The target is the ascorbate-specific PTS system EIIA component from Weissella.

Target sequence, possibly a single domain of the protein: MLKKLLNEKTIQISDDLFDRKDWRKAITVAAQPLLEECVIKSTYVEAMIKNVEEAGPYINIGPKIALAHAKSSNDVNQVGISLLKTNSAVDLVNAEHPVTLWFVLAAPDDTSHLKLLQELTQLLMDKDLLLQLNEASTIRAIADIIESVNIK

Starting antibody Fv, numbered sequentially along each chain: VH: QVQLVESGGGVVQPGRSLRLSCAASGFTISKYDMHWVRQAPGKGLEWVAIIRLLWDLKYYADSVKGRFTISRDNSKNTLHLQMNSLRAEDTAIYYCARSTSLIPLLPPEGYMDVWGQGTTVTVSS VL: QSVLTQPPSVSEAPRQRVTISCSGSSSNIGFFEVNWYQQFPGKAPKLLIYYNNKRASGVSDRFSGSKSGTSASLAISGLQSEDEAYYYCAAFDGRKIQWVFGGGTKLTVL

A model of the two together, with the target as the first chain:
């Protein structure tokens, strides 16, 4: 499921778009492939940003890793995931939460994403794969790493 | 039987160090978020620290940052709290607790379903 | 100082109903699930309610939880003397990336 949804069309690497403090832009840019594929509406992006503004940087789930998501709603047409890797860290809310891996998760209901999250957990808990992901410099290299999760 | 048993408490002078241990049985601690929570005499519960199952990420209450270190030894199924530069206000019963998370990457963020009985730390001259 | 605010004590007669309030903010109760813990004197805390309103295993249906906005409530109906204990609300705080407790409420059954 992960390799079907997280592929060269939904992975991005960004060189120079971000002020270190512009986490709202990082989330917005990370969501763009899902907007372009009509997986989500722009109101879903607004909801993810509002959640962080109100509840804090809780989406910083690991070292330099964020998983942006919002409550399932009419703003989501199907299950989707995207990844933006930034070359330099962008601070989520404040300097205590630097992020370089910006995942966006979308699900139209509360259950359709559970298998996707289990697979993403397997990727992110594998120290060798996570190191490779952090060192990858091309979209194809990132896609190859993600494709390797489903073999193991 | 799922169980947590704390040890290592005692009476120490201010500025000294103490190391607490929490032995887990009936489950594998590396599969859960693990916490320390303390309770000063006659006071309420105060969260102290967590070690996450993901990457052993560690977070601390502001009152203990820089002085306390949470860790775990997965080969012995044991949680630890290294307490340095102890102060009188660190006097408390220290509990270890397991929190349950259905999907580690998403909320709900933890509820503490298993608690130990606590070990007492007294910091006095 | 507790991040979540609870009344220090509540009391009520046997067989009556009592509520214990817990007040927080948008970064904790307003967004994340509330849990409740029961603590008898000299004993460790015990999980009572999780995910706002779900009872832990073995907990009587006389106990119920609810949440509205940035506040939560524990209700205990049909009060019994064995309900005398301290009750703590707890939640994750997304700004602090920490778990936070209320100051605790002592329940007395008169």

All structures and binding outcomes here are computed predictions, not measurements.

## Heavy-chain Leu57→Met

Heavy-chain Leu57, in CDR-H2, rested against the target's loop residues Gly62 and Pro63. With methionine in its place, predicted affinity was essentially unchanged, and the starting design remained the incumbent. Met57 kept the contact with Gly62 but not with Pro63, suggesting that another sizeable nonpolar side chain could serve here without copying leucine's fit.

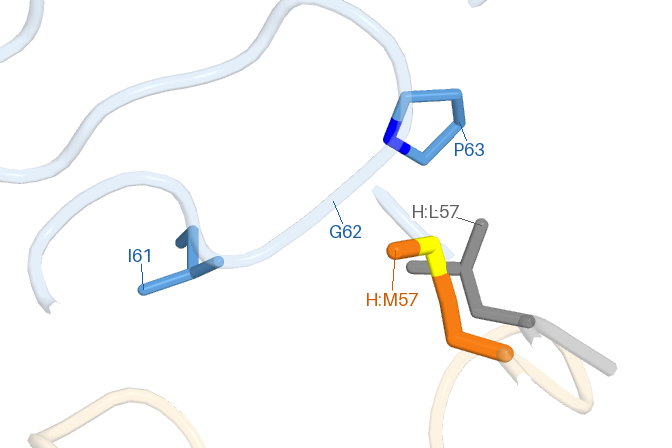
Heavy-chain Leu57→Met beside target Ile61, Gly62 and Pro63, with the old side chain in gray, the new one in orange and target residues in blue. Here and below, any dashes link polar atoms that lie close in one sampled model; the discussion ignores those that don't recur across predictions.

## Heavy-chain Ile103→His

In CDR-H3, heavy-chain Ile103 lay against the target's helical Leu114 and Leu117. The histidine mutant scored about level with the incumbent and was not kept. His103 found no lasting contact, but heavy-chain Leu105 picked up target Leu117. Either that compensated, or the isoleucine had contributed little.

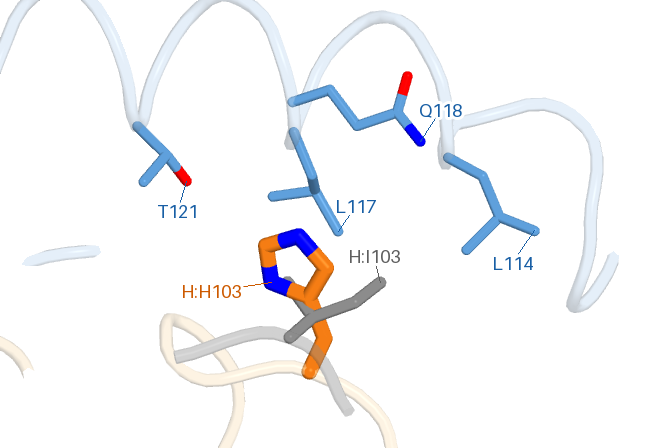
Heavy-chain Ile103→His with target Leu114, Leu117, Gln118 and Thr121.

## Heavy-chain Leu57→Ala / light-chain Phe31→Trp

This mutant changed Leu57, beside target Gly62 and Pro63, and light-chain Phe31, which packed from CDR-L1 against target Asn51, Ala55 and Tyr58. The modelled interface deteriorated. Ala57 no longer held the target. Trp31 still touched Asn51 and Ala55 and formed hydrogen bonds with Asn51 and, through a backbone group, Lys71. It lost Tyr58, although light-chain Phe92 now packed there. The new hydrogen bonds apparently did not repay the lost packing, but the cost could not be assigned to either substitution.

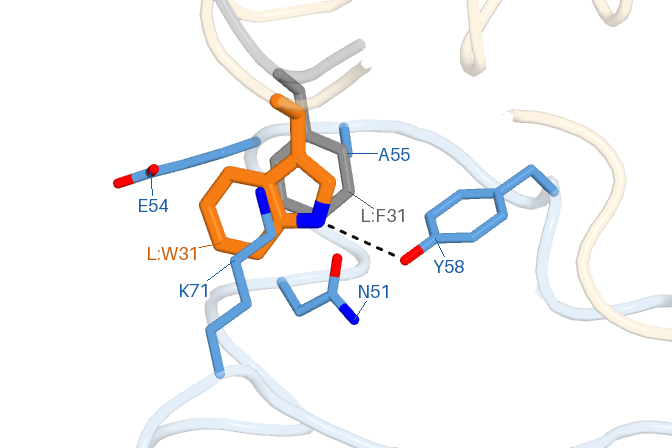
Light-chain Phe31→Trp with target Asn51, Glu54, Ala55, Tyr58 and Lys71.

## Heavy-chain Leu53→Arg / light-chain Phe32→Leu

Heavy-chain Leu53 of CDR-H2 touched target Met125, while light-chain Phe32 of CDR-L1 lay on target Ala55 and Tyr58. Replacing both was computed to be strongly unfavorable. Arg53 only grazed Met125, and Leu32 had no stable partner. A charged group is a poor match for methionine, and leucine lacks the broad face of an aromatic ring, so either change or both could have caused the large drop.

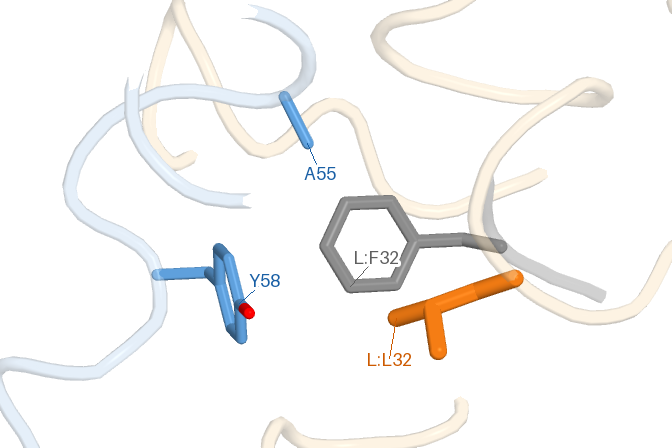
Light-chain Phe32→Leu with target Ala55 and Tyr58.

## Heavy-chain Trp55→Met

Heavy-chain Trp55 reached from CDR-H2 across target Gly62, Pro63, Ile65, Leu124 and Leu130, and hydrogen-bonded to the Leu124 backbone. Predicted affinity was lower with methionine. Met55 retained Pro63, Ile65 and Leu130 but gave up Gly62, Leu124 and the hydrogen bond. Nonpolar character alone seemed insufficient: tryptophan offers both a wide ring to cover this patch and an NH to donate to a backbone carbonyl.

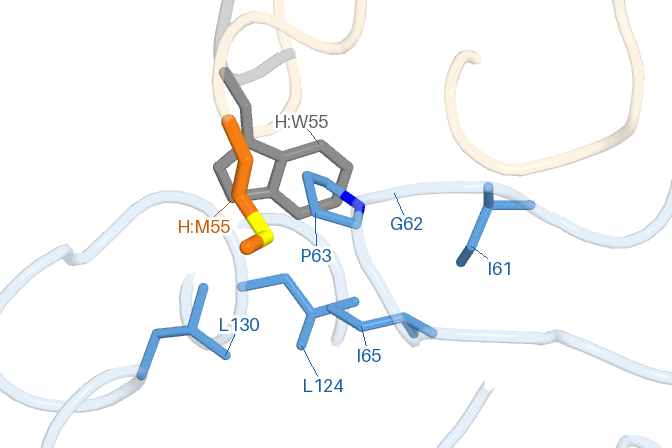
Heavy-chain Trp55→Met with target Ile61, Gly62, Pro63, Ile65, Leu124 and Leu130.

## Heavy-chain Leu57→Lys / light-chain Phe92→His

Here the leucine on target Gly62 and Pro63 was replaced together with light-chain Phe92, a CDR-L3 residue that only brushed target Tyr58. The mutant was inferior by the score. Neither new side chain kept steady contact. At heavy-chain position 57, methionine had stayed on the loop and been tolerated, whereas alanine and lysine had left it. That suggested a need for nonpolar bulk, though both of the latter were tested alongside other substitutions.

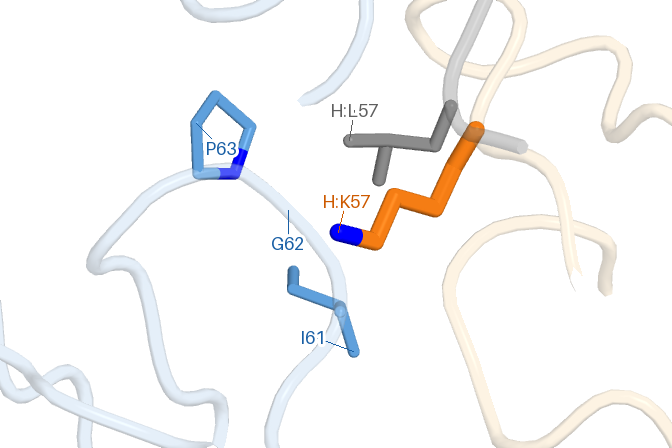
Heavy-chain Leu57→Lys with target Ile61, Gly62 and Pro63.

## Heavy-chain Leu105→His / light-chain Arg95→Ser

Heavy-chain Leu105 of CDR-H3 sat among target Ile61, Leu120 and Thr121. Light-chain Arg95 of CDR-L3 hydrogen-bonded to the backbone of target Glu53 and made a backbone-to-backbone bond with Ala55. The paired substitutions were expected to hurt binding. His105 disengaged, and heavy-chain Ile103 lost target Leu114. Ser95 preserved the Ala55 bond, which needs no particular side chain, but not the Glu53 bond. A polar ring in a greasy site and the loss of arginine's reach were both plausible causes.

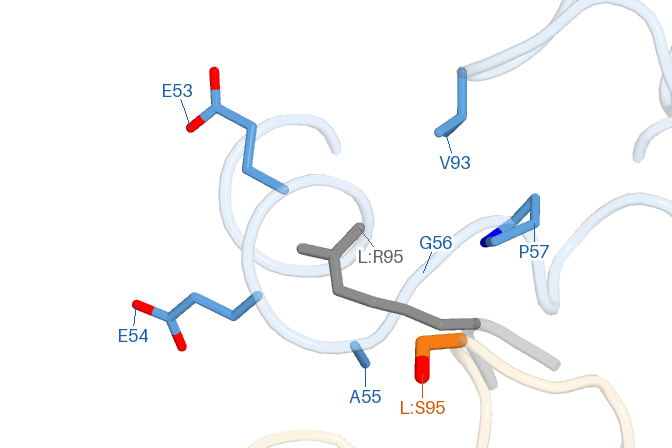
Light-chain Arg95→Ser with target Glu53, Glu54, Ala55, Gly56, Pro57 and Val93.

## Light-chain Glu33→Asp / Ile97→Phe

Light-chain Glu33 in CDR-L1 had no persistent target contact, while light-chain Ile97 in CDR-L3 touched the target's Pro57 and His97. The modelled interface improved, and this mutant became the incumbent, carrying both substitutions forward. Phe97 kept the old partners and added target Tyr58, while Asp33 stayed out of contact. Heavy-chain Trp55 slipped off target Ile65. An aromatic ring nestled among the target's ring-shaped side chains was the likelier source of the gain, but neither substitution was tested alone.

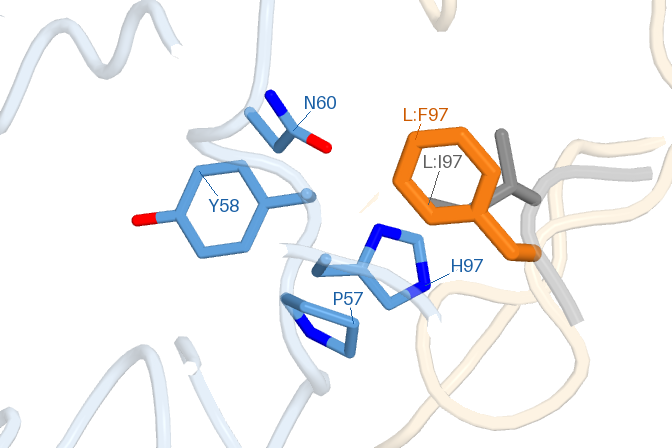
Light-chain Ile97→Phe with target Pro57, Tyr58, Asn60 and His97.

## Light-chain Phe31→Val

In the new incumbent, light-chain Phe31 still spanned target Asn51, Ala55 and Tyr58. Valine there was computed to be unfavorable. It touched only Ala55, presumably being too short to bridge the target's helix and the following loop. The earlier tryptophan had also lost Tyr58, so phenylalanine's shape may have mattered as well as its size.

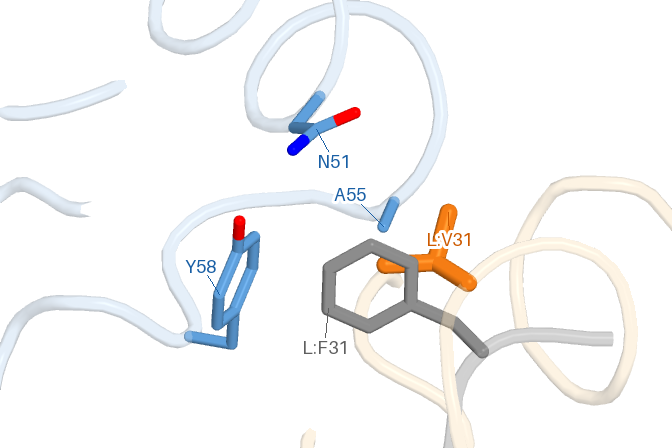
Light-chain Phe31→Val with target Asn51, Ala55 and Tyr58.

## Heavy-chain Leu105→Met / light-chain Ser27→Pro

Heavy-chain Leu105 packed against target Ile61, Leu120 and Thr121, and light-chain Ser27 of CDR-L1 lightly touched target Glu54 and Ala55. Predicted affinity fell for the double mutant. Yet Met105 kept leucine's partners and added Leu124, Pro27 packed on Ala55, and heavy-chain Trp55 regained Ile65. The contacts did not explain the result. Proline might have strained its loop, or methionine's flexibility might have carried a cost.

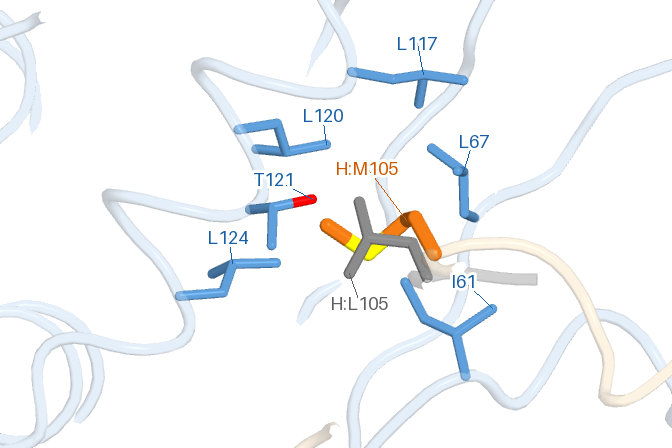
Heavy-chain Leu105→Met with target Ile61, Leu67, Leu117, Leu120, Thr121 and Leu124.

## Heavy-chain Pro108→Tyr

Heavy-chain Pro108, in CDR-H3, made no sustained contact with the target. The tyrosine mutant was superior by the score and became the incumbent. Tyr108 packed on target Tyr58 and His69 and hydrogen-bonded to His69. Nearby, heavy-chain Pro107 gained target Ile61 and light-chain Phe97 gained Asn60. Heavy-chain Trp55 recovered Ile65, while heavy-chain Leu54 lost Met125. This lone substitution earned the credit, probably by giving an idle position a ring for packing and a hydroxyl for the histidine.

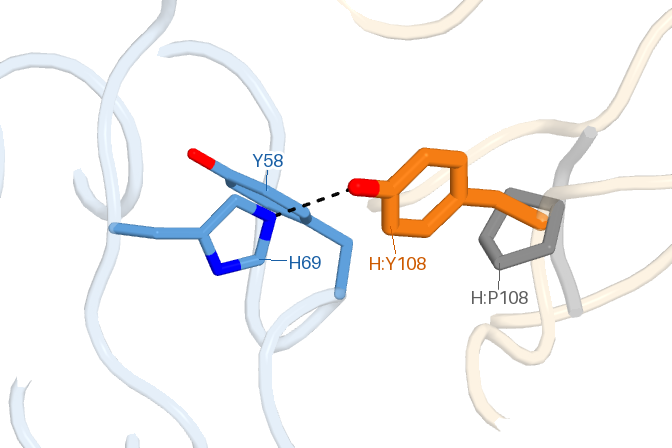
Heavy-chain Pro108→Tyr with target Tyr58 and His69.

## Heavy-chain Leu105→Gly / light-chain Phe97→Tyr

Heavy-chain Leu105 still occupied the site between target Ile61, Leu120 and Thr121, and light-chain Phe97 now touched target Pro57, Tyr58, Asn60 and His97. The modelled interface deteriorated when both changed. Tyr97 kept most of the packing and hydrogen-bonded to the Asn60 backbone, but Gly105 only skimmed the target. CDR-H2 contacts also shifted: Arg52 bonded to the target's Ile61 backbone and Leu53 and Leu54 met Met125, while Trp55 lost Gly62, Ile65 and Leu124. Emptying leucine's site seemed the likelier cause, leaving tyrosine's own effect unknown.

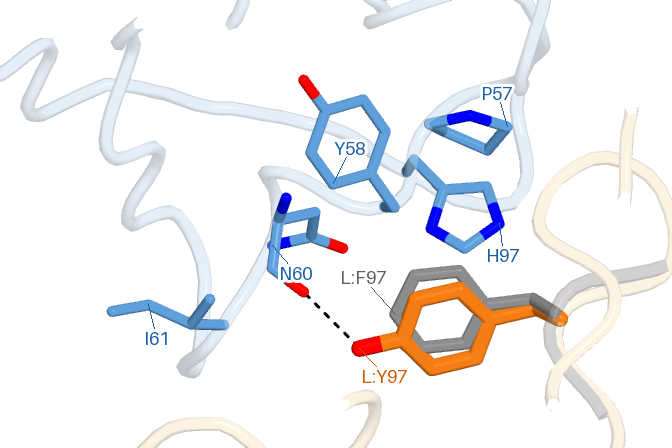
Light-chain Phe97→Tyr with target Pro57, Tyr58, Asn60, Ile61 and His97.

## Heavy-chain Tyr108→Phe / light-chain Phe32→Glu

Both original rings touched target Tyr58, with heavy-chain Tyr108 also bonding to His69 and light-chain Phe32 also packing on Ala55. The substitutions were together expected to hurt binding. Phe108, lacking the hydroxyl, lost His69, and both new residues merely grazed Tyr58. The hydroxyl may have held the tyrosine ring in place, and charged glutamate, like leucine earlier, seemed a poor stand-in for Phe32. Their separate costs were unresolved.

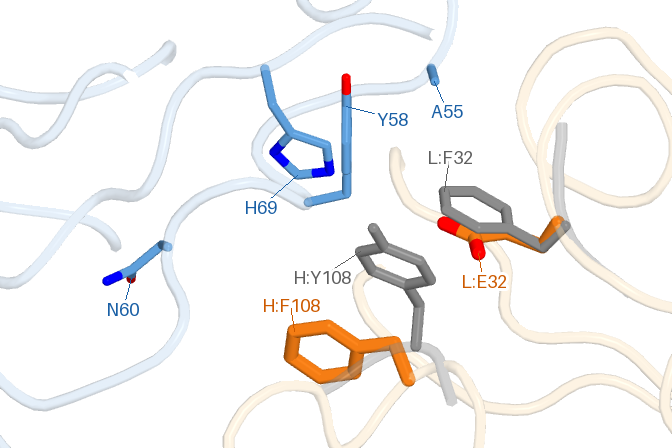
Heavy-chain Tyr108→Phe / light-chain Phe32→Glu with target Ala55, Tyr58, Asn60 and His69.

## Heavy-chain Tyr108→His / light-chain Phe97→Gln

Heavy-chain Tyr108 engaged target Tyr58 and His69, while light-chain Phe97 covered target Pro57, Tyr58, Asn60 and His97. This mutant was inferior to the incumbent by the score. His108 kept Tyr58 but lost His69, perhaps for lack of reach. Gln97 retained the target's Pro57 and His97, but traded packing on Tyr58 and Asn60 for a hydrogen bond to the Tyr58 backbone. Smaller polar side chains apparently could not replace this pair of aromatics, though either might have dominated the loss.

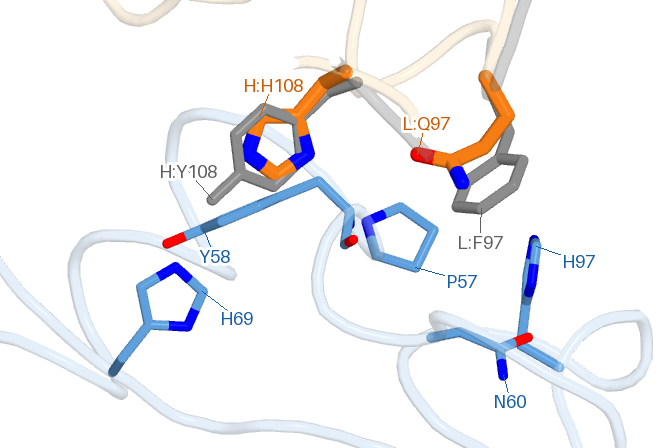
Light-chain Phe97→Gln / heavy-chain Tyr108→His with target Pro57, Tyr58, Asn60, His69 and His97.

## The final design

The best design combined heavy-chain Pro108→Tyr with light-chain Glu33→Asp / Ile97→Phe. Its interface was confidently modelled, and its predicted affinity was higher than that of the starting design.

Final sequence: VH: QVQLVESGGGVVQPGRSLRLSCAASGFTISKYDMHWVRQAPGKGLEWVAIIRLLWDLKYYADSVKGRFTISRDNSKNTLHLQMNSLRAEDTAIYYCARSTSLIPLLPYEGYMDVWGQGTTVTVSS VL: QSVLTQPPSVSEAPRQRVTISCSGSSSNIGFFDVNWYQQFPGKAPKLLIYYNNKRASGVSDRFSGSKSGTSASLAISGLQSEDEAYYYCAAFDGRKFQWVFGGGTKLTVL

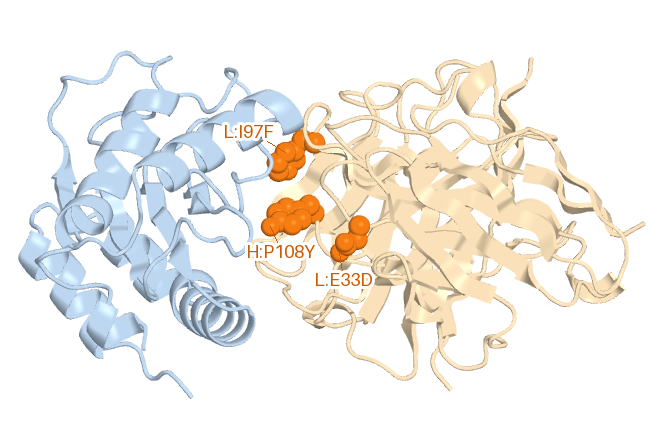
The final complex, with the target in pale blue, the binder in pale orange and side chains that differ from the start as orange spheres.

The predictions favored aromatic rings around target Tyr58: phenylalanine at light-chain positions 31, 32 and 97, and tyrosine at heavy-chain position 108, where it also hydrogen-bonded to target His69. On the target's nonpolar surface from Ile61 to Ile65 and around Leu120 and Leu124, they favored heavy-chain Trp55 and Leu105, with leucine or methionine at heavy-chain position 57. Light-chain Arg95 supplied bonds to the target backbone from Glu53 to Ala55, whereas heavy-chain position 103 tolerated losing its contacts.

The computed results argued against shrinking the aromatics or placing charged or polar groups on the nonpolar patches, and new hydrogen bonds did not rescue mutants that lost packing. Single substitutions supported heavy-chain Trp55 and Tyr108 and light-chain Phe31 most directly; the other preferences rested largely on paired changes.